# Redesigning a nanobody against toxin CcdB

A glutamate sits between an arginine and a serine in a loop of CcdB, a toxin from Enterobacterales that poisons DNA gyrase. That loop is part of the site faced by the nanobody studied here. All structures and binding outcomes below come from computer prediction rather than laboratory measurement.

Target: MQFTVYEYRRESAYTMFVDVQSDIVETPERRMVIPLVEARHFSAKVSPALFPVIQVSGIDYRLLTTELASVNSRFFGEVLGDASPDAEAIKNALNLMFWGV

Starting nanobody: QVQLVESGGGLVQAGGSLRLSCAASGRTSSIGLMGWFRQAPGKEREFVAVVRIIGGSTDYAHSVKGRFTISRDNAKNTVYLQMNSLKPEDTAVYYCAVELPGLSFSGDYYWGQGTQVTVSS

Predicted complex (target, then binder):
């Protein structure tokens, strides 16, 4: 579901991601996601517009927008939170990445 | 490209210890995760232990937690698996695995050739 944060159910460098695909767009077996990593692991010099901070359950995460990927639905784990309060920041990051605006 | 060289396998009695090593060379700056999987005869390959390059966090399979320790030498791009209190059910081929960030969501790893660990009772 769009703007829902899920556990990545695989042993990976990334442990969680946000679903960014529109709920109207149906794709069998895969959805488009962006990984989240705790913001404390990043320097203050990362671009805040391209890599916005998303809060999940009181913890700050950096949205790694350039790591956008298709993920098989079998790897979607537990729901860890709701990123819909940050939807405008996520949309702006995607617009910046694809269109420069 | 990444090349993986595994070592340290062998035959050991139950209760004994072994230390596995995996050295990565080539395009190692893109590695996001290093770890170990194992495959016993007639079984599917299973997760054993991983270490994440960002943050340094580790995860272990439940069956090895408390007995196995994964560690990494950042300067040498080498991962180690210290295996203590070995049991016959730990007998398997142990595979080094690395994950590249661009392939994190593809569901695949680069694999080593594997090293045999045999634990006799």
């Amino acid at each position: 579901m769009q703007f829902t944060v899920y556990e990545y159910r695989r042993e990976s460098a990334y442990t969680m991601f946000v679903d960014v695909q529109s709920d109207i767009v149906e794709t069998p077996e895969r959805r488009m996601v962006i990984p989240l990593v705790e913001a404390r692991h990043f320097s203050a010099k990362v671009s805040p517009a391209l890599f916005p901070v998303i809060q999940v359950s009181g913890i700050d995460y950096r949205l790694l927008t350039t790591e956008l990927a298709s993920v098989n639905s079998r790897f979607f784990g537990e729901v860890l939170g709701d990123a819909s309060p940050d939807a405008e920041a996520i949309k702006n990051a995607l617009n910046l990445m694809f269109w420069g605006v | 490209q990444v090349q993986l060289v595994e070592s340290g396998g062998g035959l050991v009695q139950a209760g004994g210890s072994l230390r596995l090593s995996c050295a990565a060379s080539g395009r190692t700056s893109s590695i996001g995760l290093m770890g170990w999987f194992r495959q016993a005869p007639g079984k599917e390959r299973e997760f054993v232990a991983v270490v994440r390059i960002i943050g340094g966090s580790t995860d272990y399979a439940h069956s090895v937690k408390g007995r196995f320790t994964i560690s990494r030498d950042n300067a040498k791009n080498t991962v180690y698996l210290q295996m203590n209190s070995l049991k016959p059910e730990d007998t398997a081929v142990y595979y080094c695995a690395v994950e590249l960030p661009g392939l994190s969501f593809s569901g695949d790893y680069y694999w080593g050739q594997g090293t045999q660990v045999t634990v006799s009772s």

Numbering runs sequentially along each chain, without an antibody numbering scheme. Every change is made in the nanobody and compared with the working design, the best so far. CDR1, CDR2 and CDR3 are its binding loops.

## Round 1: Y109N

Problem: What happens when asparagine replaces this CDR3 tyrosine?

Solution: Y109N is predicted to impair binding severely. Y109 rests against target R10 and hydrogen-bonds to the backbone of target E11, whereas the variant cannot be placed reliably. Asparagine probably lacks the reach and broad surface to do both jobs. The starting sequence remains the working design.

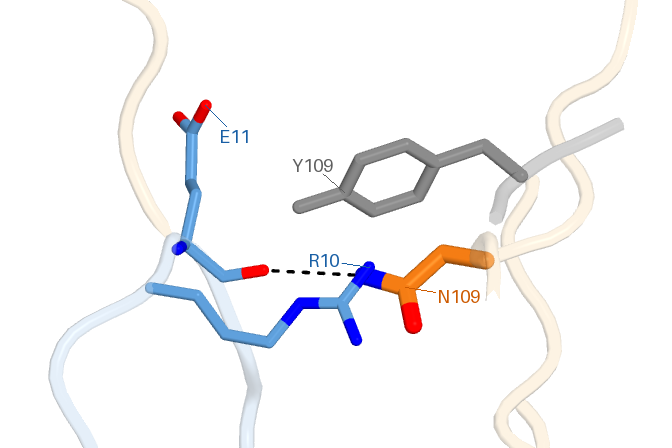
Y109N beside target R10 and E11, with the old side chain gray, the new one orange and target residues blue. Throughout, dashed lines are the polar contacts of just the one model drawn; the text counts only contacts that most of the models share.

## Round 2: V50Y

Problem: How does a large aromatic fare at this CDR2 position?

Solution: V50Y is computed to be strongly unfavorable and is dropped. V50 only grazes target E11, and with tyrosine no dependable binding arrangement emerges. The ring may crowd the nanobody residues surrounding that glutamate.

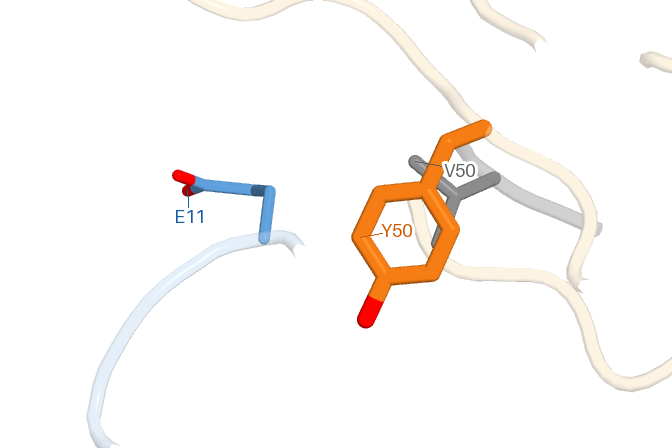
V50Y with target E11.

## Round 3: Y109V

Problem: Can a small hydrophobic residue stand in for Y109?

Solution: Y109V is expected to reduce affinity sharply, so tyrosine stays. The complex again becomes uncertain. Valine has neither a ring to lay against target R10 nor a hydroxyl to offer the target backbone, suggesting that hydrophobicity alone is insufficient.

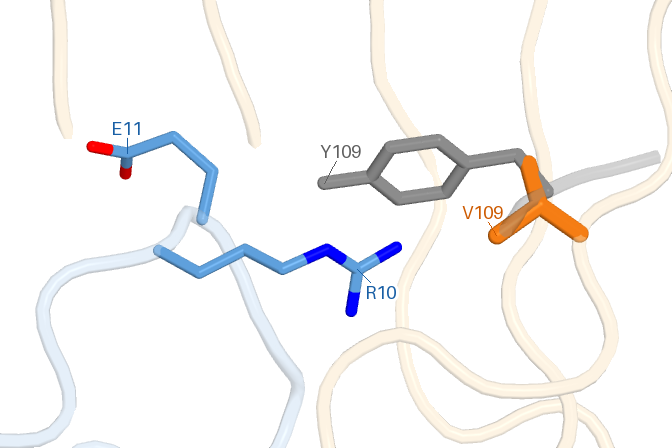
Y109V laid onto the earlier design's pose, with target R10 and E11.

## Round 4: R52H

Problem: What follows from exchanging this CDR2 arginine for histidine?

Solution: R52H is predicted to be highly damaging and is discarded. R52 forms a salt bridge with target E11, hydrogen-bonds to the target's S12 backbone and lies against its A13 and T15. The variant has no trustworthy pose, plausibly because histidine is shorter and mostly uncharged.

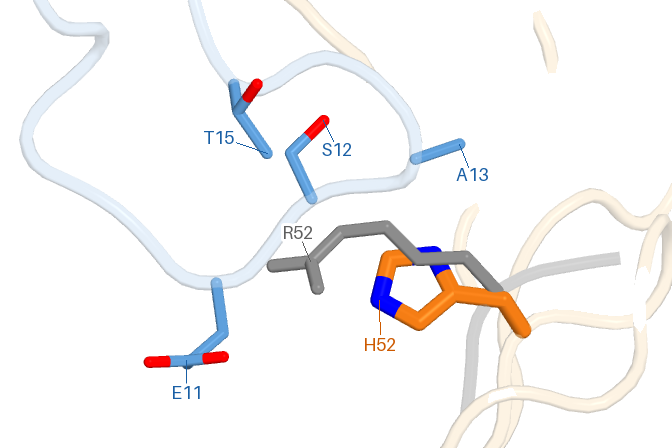
R52H with target E11, S12, A13 and T15.

## Round 5: P101N

Problem: What does asparagine do in place of this CDR3 proline?

Solution: A large drop in affinity is expected for P101N, which is set aside. P101 merely brushes target E67, yet the variant's placement is unreliable. So faint a contact does not explain the result.

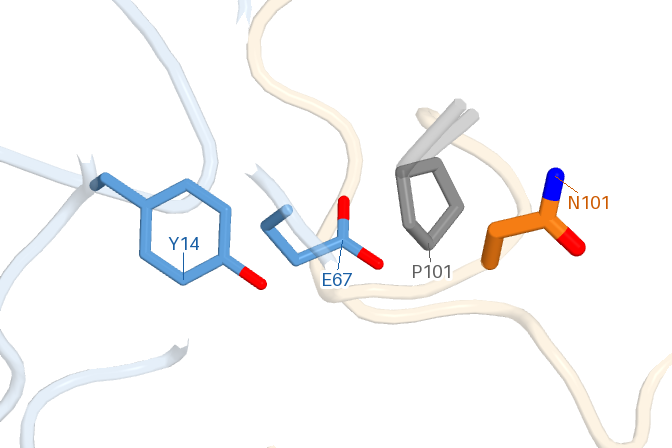
P101N with target Y14 and E67.

## Round 6: R52G and F105E

Problem: How do glycine in CDR2 and glutamate in CDR3 fare together?

Solution: The pair is computed to be very unfavorable and is rejected. No credible pose remains. Glycine removes the side chain that pairs with target E11, while glutamate puts a charge where F105 nestles among target Y8, Y14, V33, P35, A69 and V71. Either could be responsible.

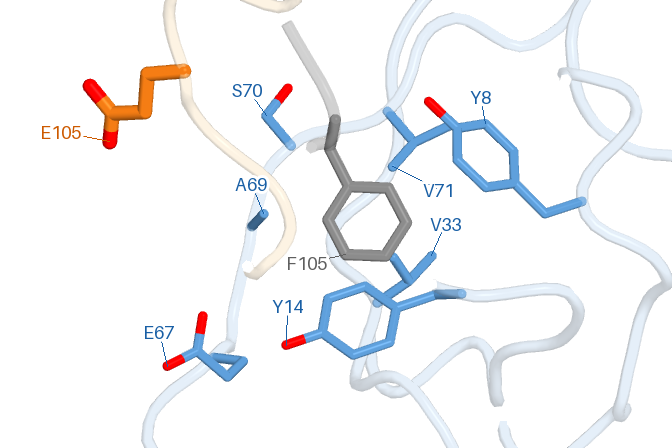
F105E laid onto the earlier design's pose, with target Y8, Y14, V33, E67, A69, S70 and V71.

## Round 7: G55Q

Problem: What is the effect of giving this CDR2 position a glutamine side chain?

Solution: G55Q is predicted to improve binding and enters the working design. Glycine scarcely reaches target H41. Glutamine settles against both that helix residue and target V37, and hydrogen-bonds to the target's A13 backbone. These gains apparently outweigh the loss of a backbone hydrogen bond between nanobody S104 and target R10.

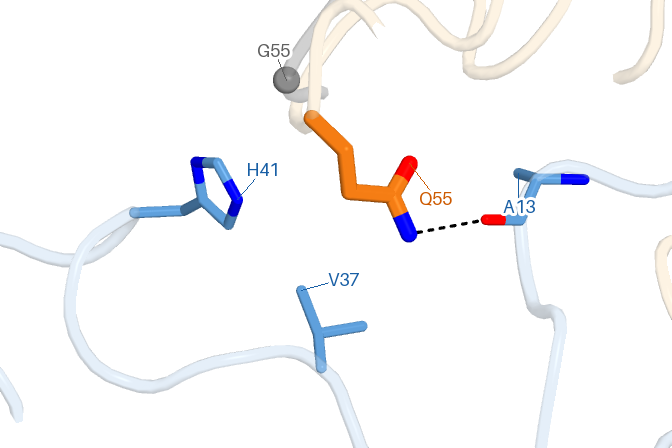
G55Q with target A13, V37 and H41.

## Round 8: E99Y

Problem: Can tyrosine take over from this CDR3 glutamate?

Solution: E99Y is expected to reduce affinity greatly, so glutamate stays. E99 sits against target S12, hydrogen-bonding to it and to the target's A13 backbone. The variant finds no convincing pose. A bulky, neutral ring probably cannot reproduce the carboxylate's close polar fit.

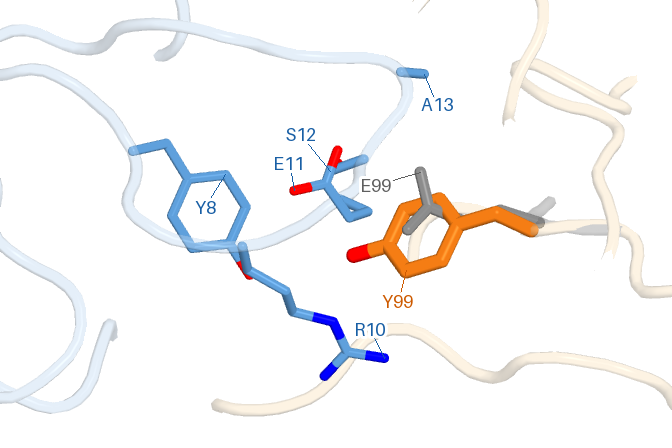
E99Y laid onto the earlier design's pose, with target Y8, R10, E11, S12 and A13.

## Round 9: P101L

Problem: How does leucine compare with proline at position 101?

Solution: P101L is computed to be favorable and joins G55Q in the working design. Proline has no persistent target contact at this stage, while leucine leans on target Y14. Together with the asparagine result, this suggests that the gain comes from nonpolar surface meeting the ring, rather than simply from removing proline.

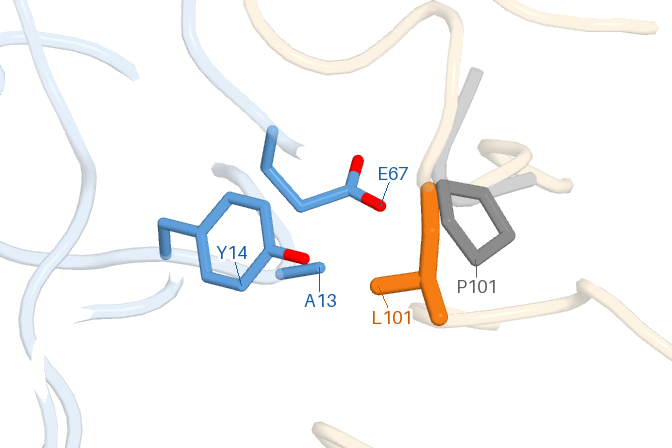
P101L with target A13, Y14 and E67.

## Round 10: S104P

Problem: What happens when proline replaces this CDR3 serine?

Solution: S104P is predicted to impair binding and is not kept. Both residues make a backbone hydrogen bond to target Y8 and touch target Y14, so the contacts leave the difference unexplained. Proline's backbone constraint may suit this loop poorly.

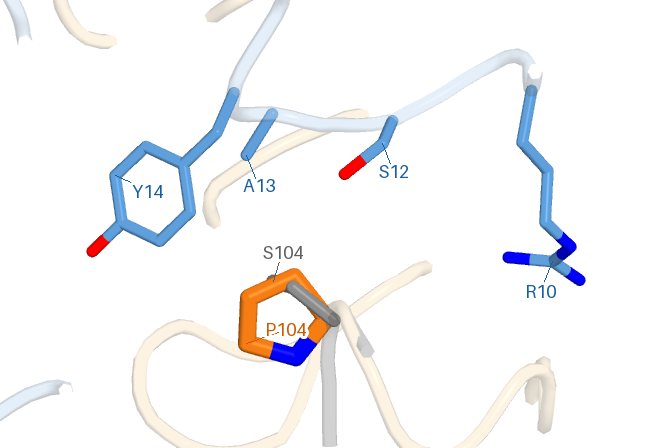
S104P with target R10, S12, A13 and Y14.

## Round 11: G56D and S104A

Problem: What results from combining aspartate in CDR2 with alanine in CDR3?

Solution: The combination is predicted to be advantageous, and both changes enter the working design. Position 56 has no lasting target contact before or after. A104 keeps serine's backbone bond to target Y8 and its contact with target Y14. The contacts do not account for the gain, and neither change can be credited alone.

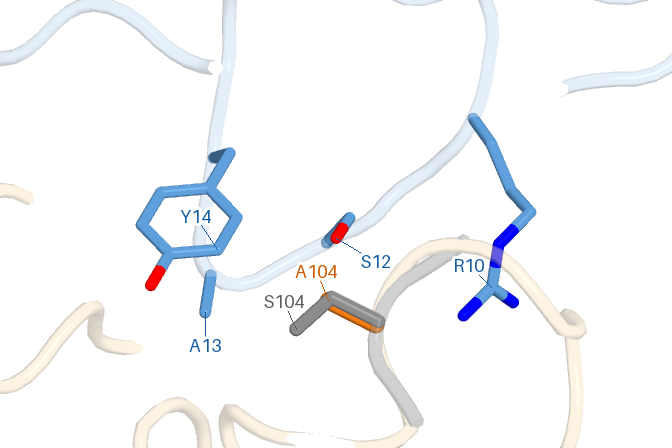
S104A with target R10, S12, A13 and Y14.

## Round 12: L33V and Y109E

Problem: How does valine in CDR1 fare alongside glutamate in CDR3?

Solution: Together they are expected to reduce affinity steeply, and neither is kept. L33 normally covers target S12 and A13. Y109 now hydrogen-bonds to target R10 besides making its earlier contacts. The variant has no dependable pose. Losing tyrosine could suffice, as rounds 1 and 3 suggest, but valine's share is unknown.

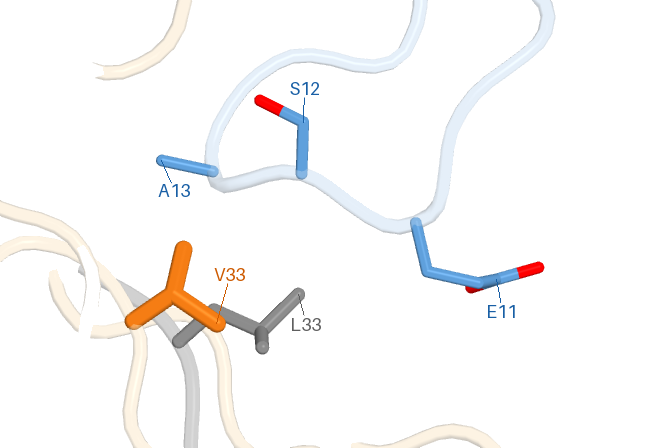
L33V with target E11, S12 and A13.

## Round 13: R52Y

Problem: What does an aromatic side chain do in place of R52?

Solution: R52Y is computed to be strongly unfavorable, so arginine stays. The nanobody adopts a different pose, with Y52 hydrogen-bonding to the target's A13 backbone and touching its Y14, V37 and L64. These new contacts apparently cannot compensate for losing the original arrangement and its salt bridge to target E11.

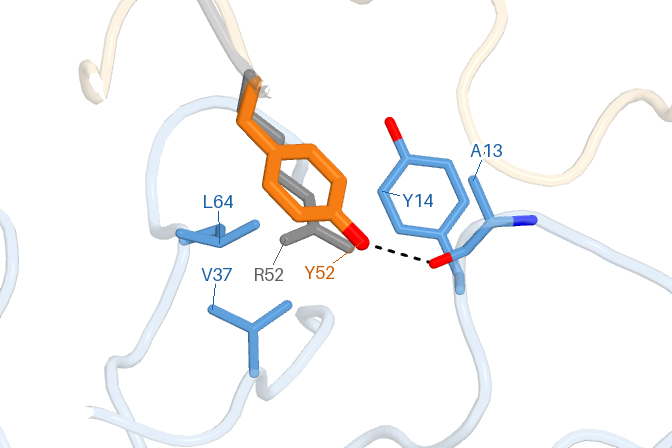
R52Y with the old binder laid onto the new pose, showing target A13, Y14, V37 and L64.

## Round 14: F105P

Problem: Can proline substitute for this CDR3 phenylalanine?

Solution: F105P is predicted to be severely damaging and is rejected. F105 fills a largely hydrophobic patch, now including target F17, whereas proline only skims target R30 and S70. Nanobody A104 also loses its hold on target Y8 and Y14. The phenyl ring probably anchors this stretch of CDR3.

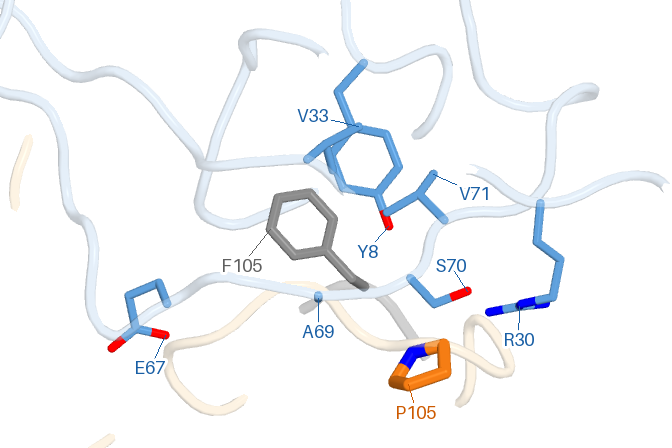
F105P with target Y8, R30, V33, E67, A69, S70 and V71.

## Round 15: L33Y

Problem: What follows from enlarging this CDR1 leucine to tyrosine?

Solution: L33Y is predicted to impair binding greatly, and leucine stays. Tyrosine keeps the contacts with target S12 and A13 and adds target E11. However, nanobody R52 loses its contact with target A13, and Y109 its hydrogen bond to target R10. The extra bulk seems to disturb its neighbors.

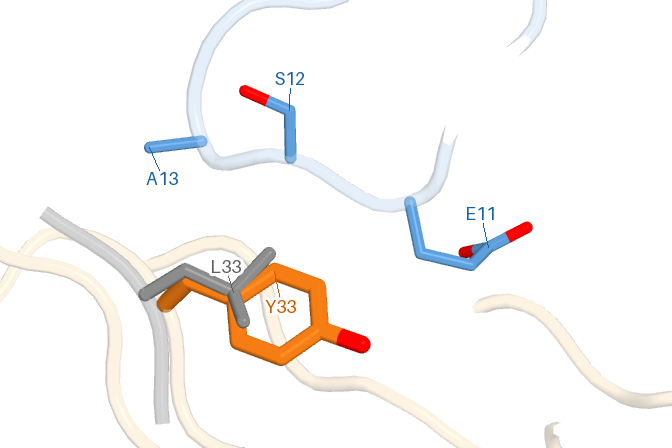
L33Y with target E11, S12 and A13.

## Round 16: R52H

Problem: How does histidine at position 52 fare in the current working design?

Solution: R52H is again expected to reduce affinity sharply and is dropped. Histidine retains the hydrogen bond to the target's S12 backbone, but loses the E11 salt bridge and the contacts with target A13 and T15. Nanobody Q55 also loses its bond to the target's A13 backbone. Arginine's charge and reach both appear to matter.

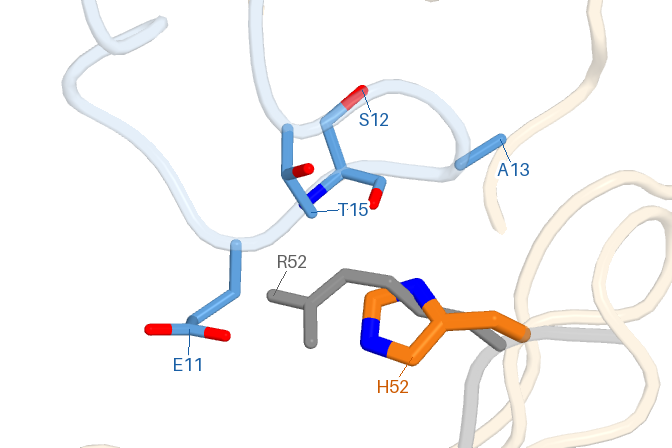
R52H with target E11, S12, A13 and T15.

## What CcdB asks of a binder

The best design is that of round 11, carrying G55Q, G56D, P101L and S104A. Its modelled interface is confident, and it is predicted to bind far better than the starting nanobody.

Final nanobody: QVQLVESGGGLVQAGGSLRLSCAASGRTSSIGLMGWFRQAPGKEREFVAVVRIIQDSTDYAHSVKGRFTISRDNAKNTVYLQMNSLKPEDTAVYYCAVELLGLAFSGDYYWGQGTQVTVSS

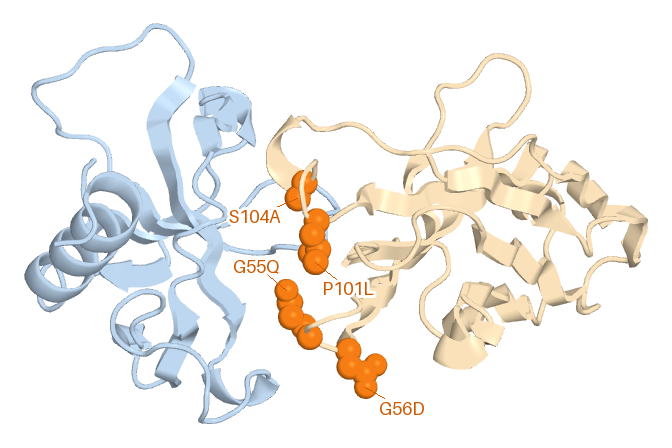
The final complex, with the target pale blue, the nanobody pale orange and side chains that differ from the start as orange spheres.

The predictions favor a precise polar fit around the target loop from R10 to A13. Nanobody R52 supplies a long positive side chain for target E11, E99 a carboxylate for target R10 and S12, and Y109 a ring and hydroxyl for target R10 and the neighboring backbone. Medium-sized L33 covers target S12 and A13.

Beside that loop, they favor aromatic F105 in the hydrophobic patch, nonpolar L101 against target Y14, and Q55 reaching the target's A13 backbone, V37 and H41. A104 and D56 are supported only as a pair.

The predictions argue against replacing R52, E99, F105 or Y109 with the residues tried, and against tyrosine at 33 or 50, asparagine at 101 and proline at 104. They favor adding contacts at underused positions while leaving the existing polar network and aromatic anchor in place.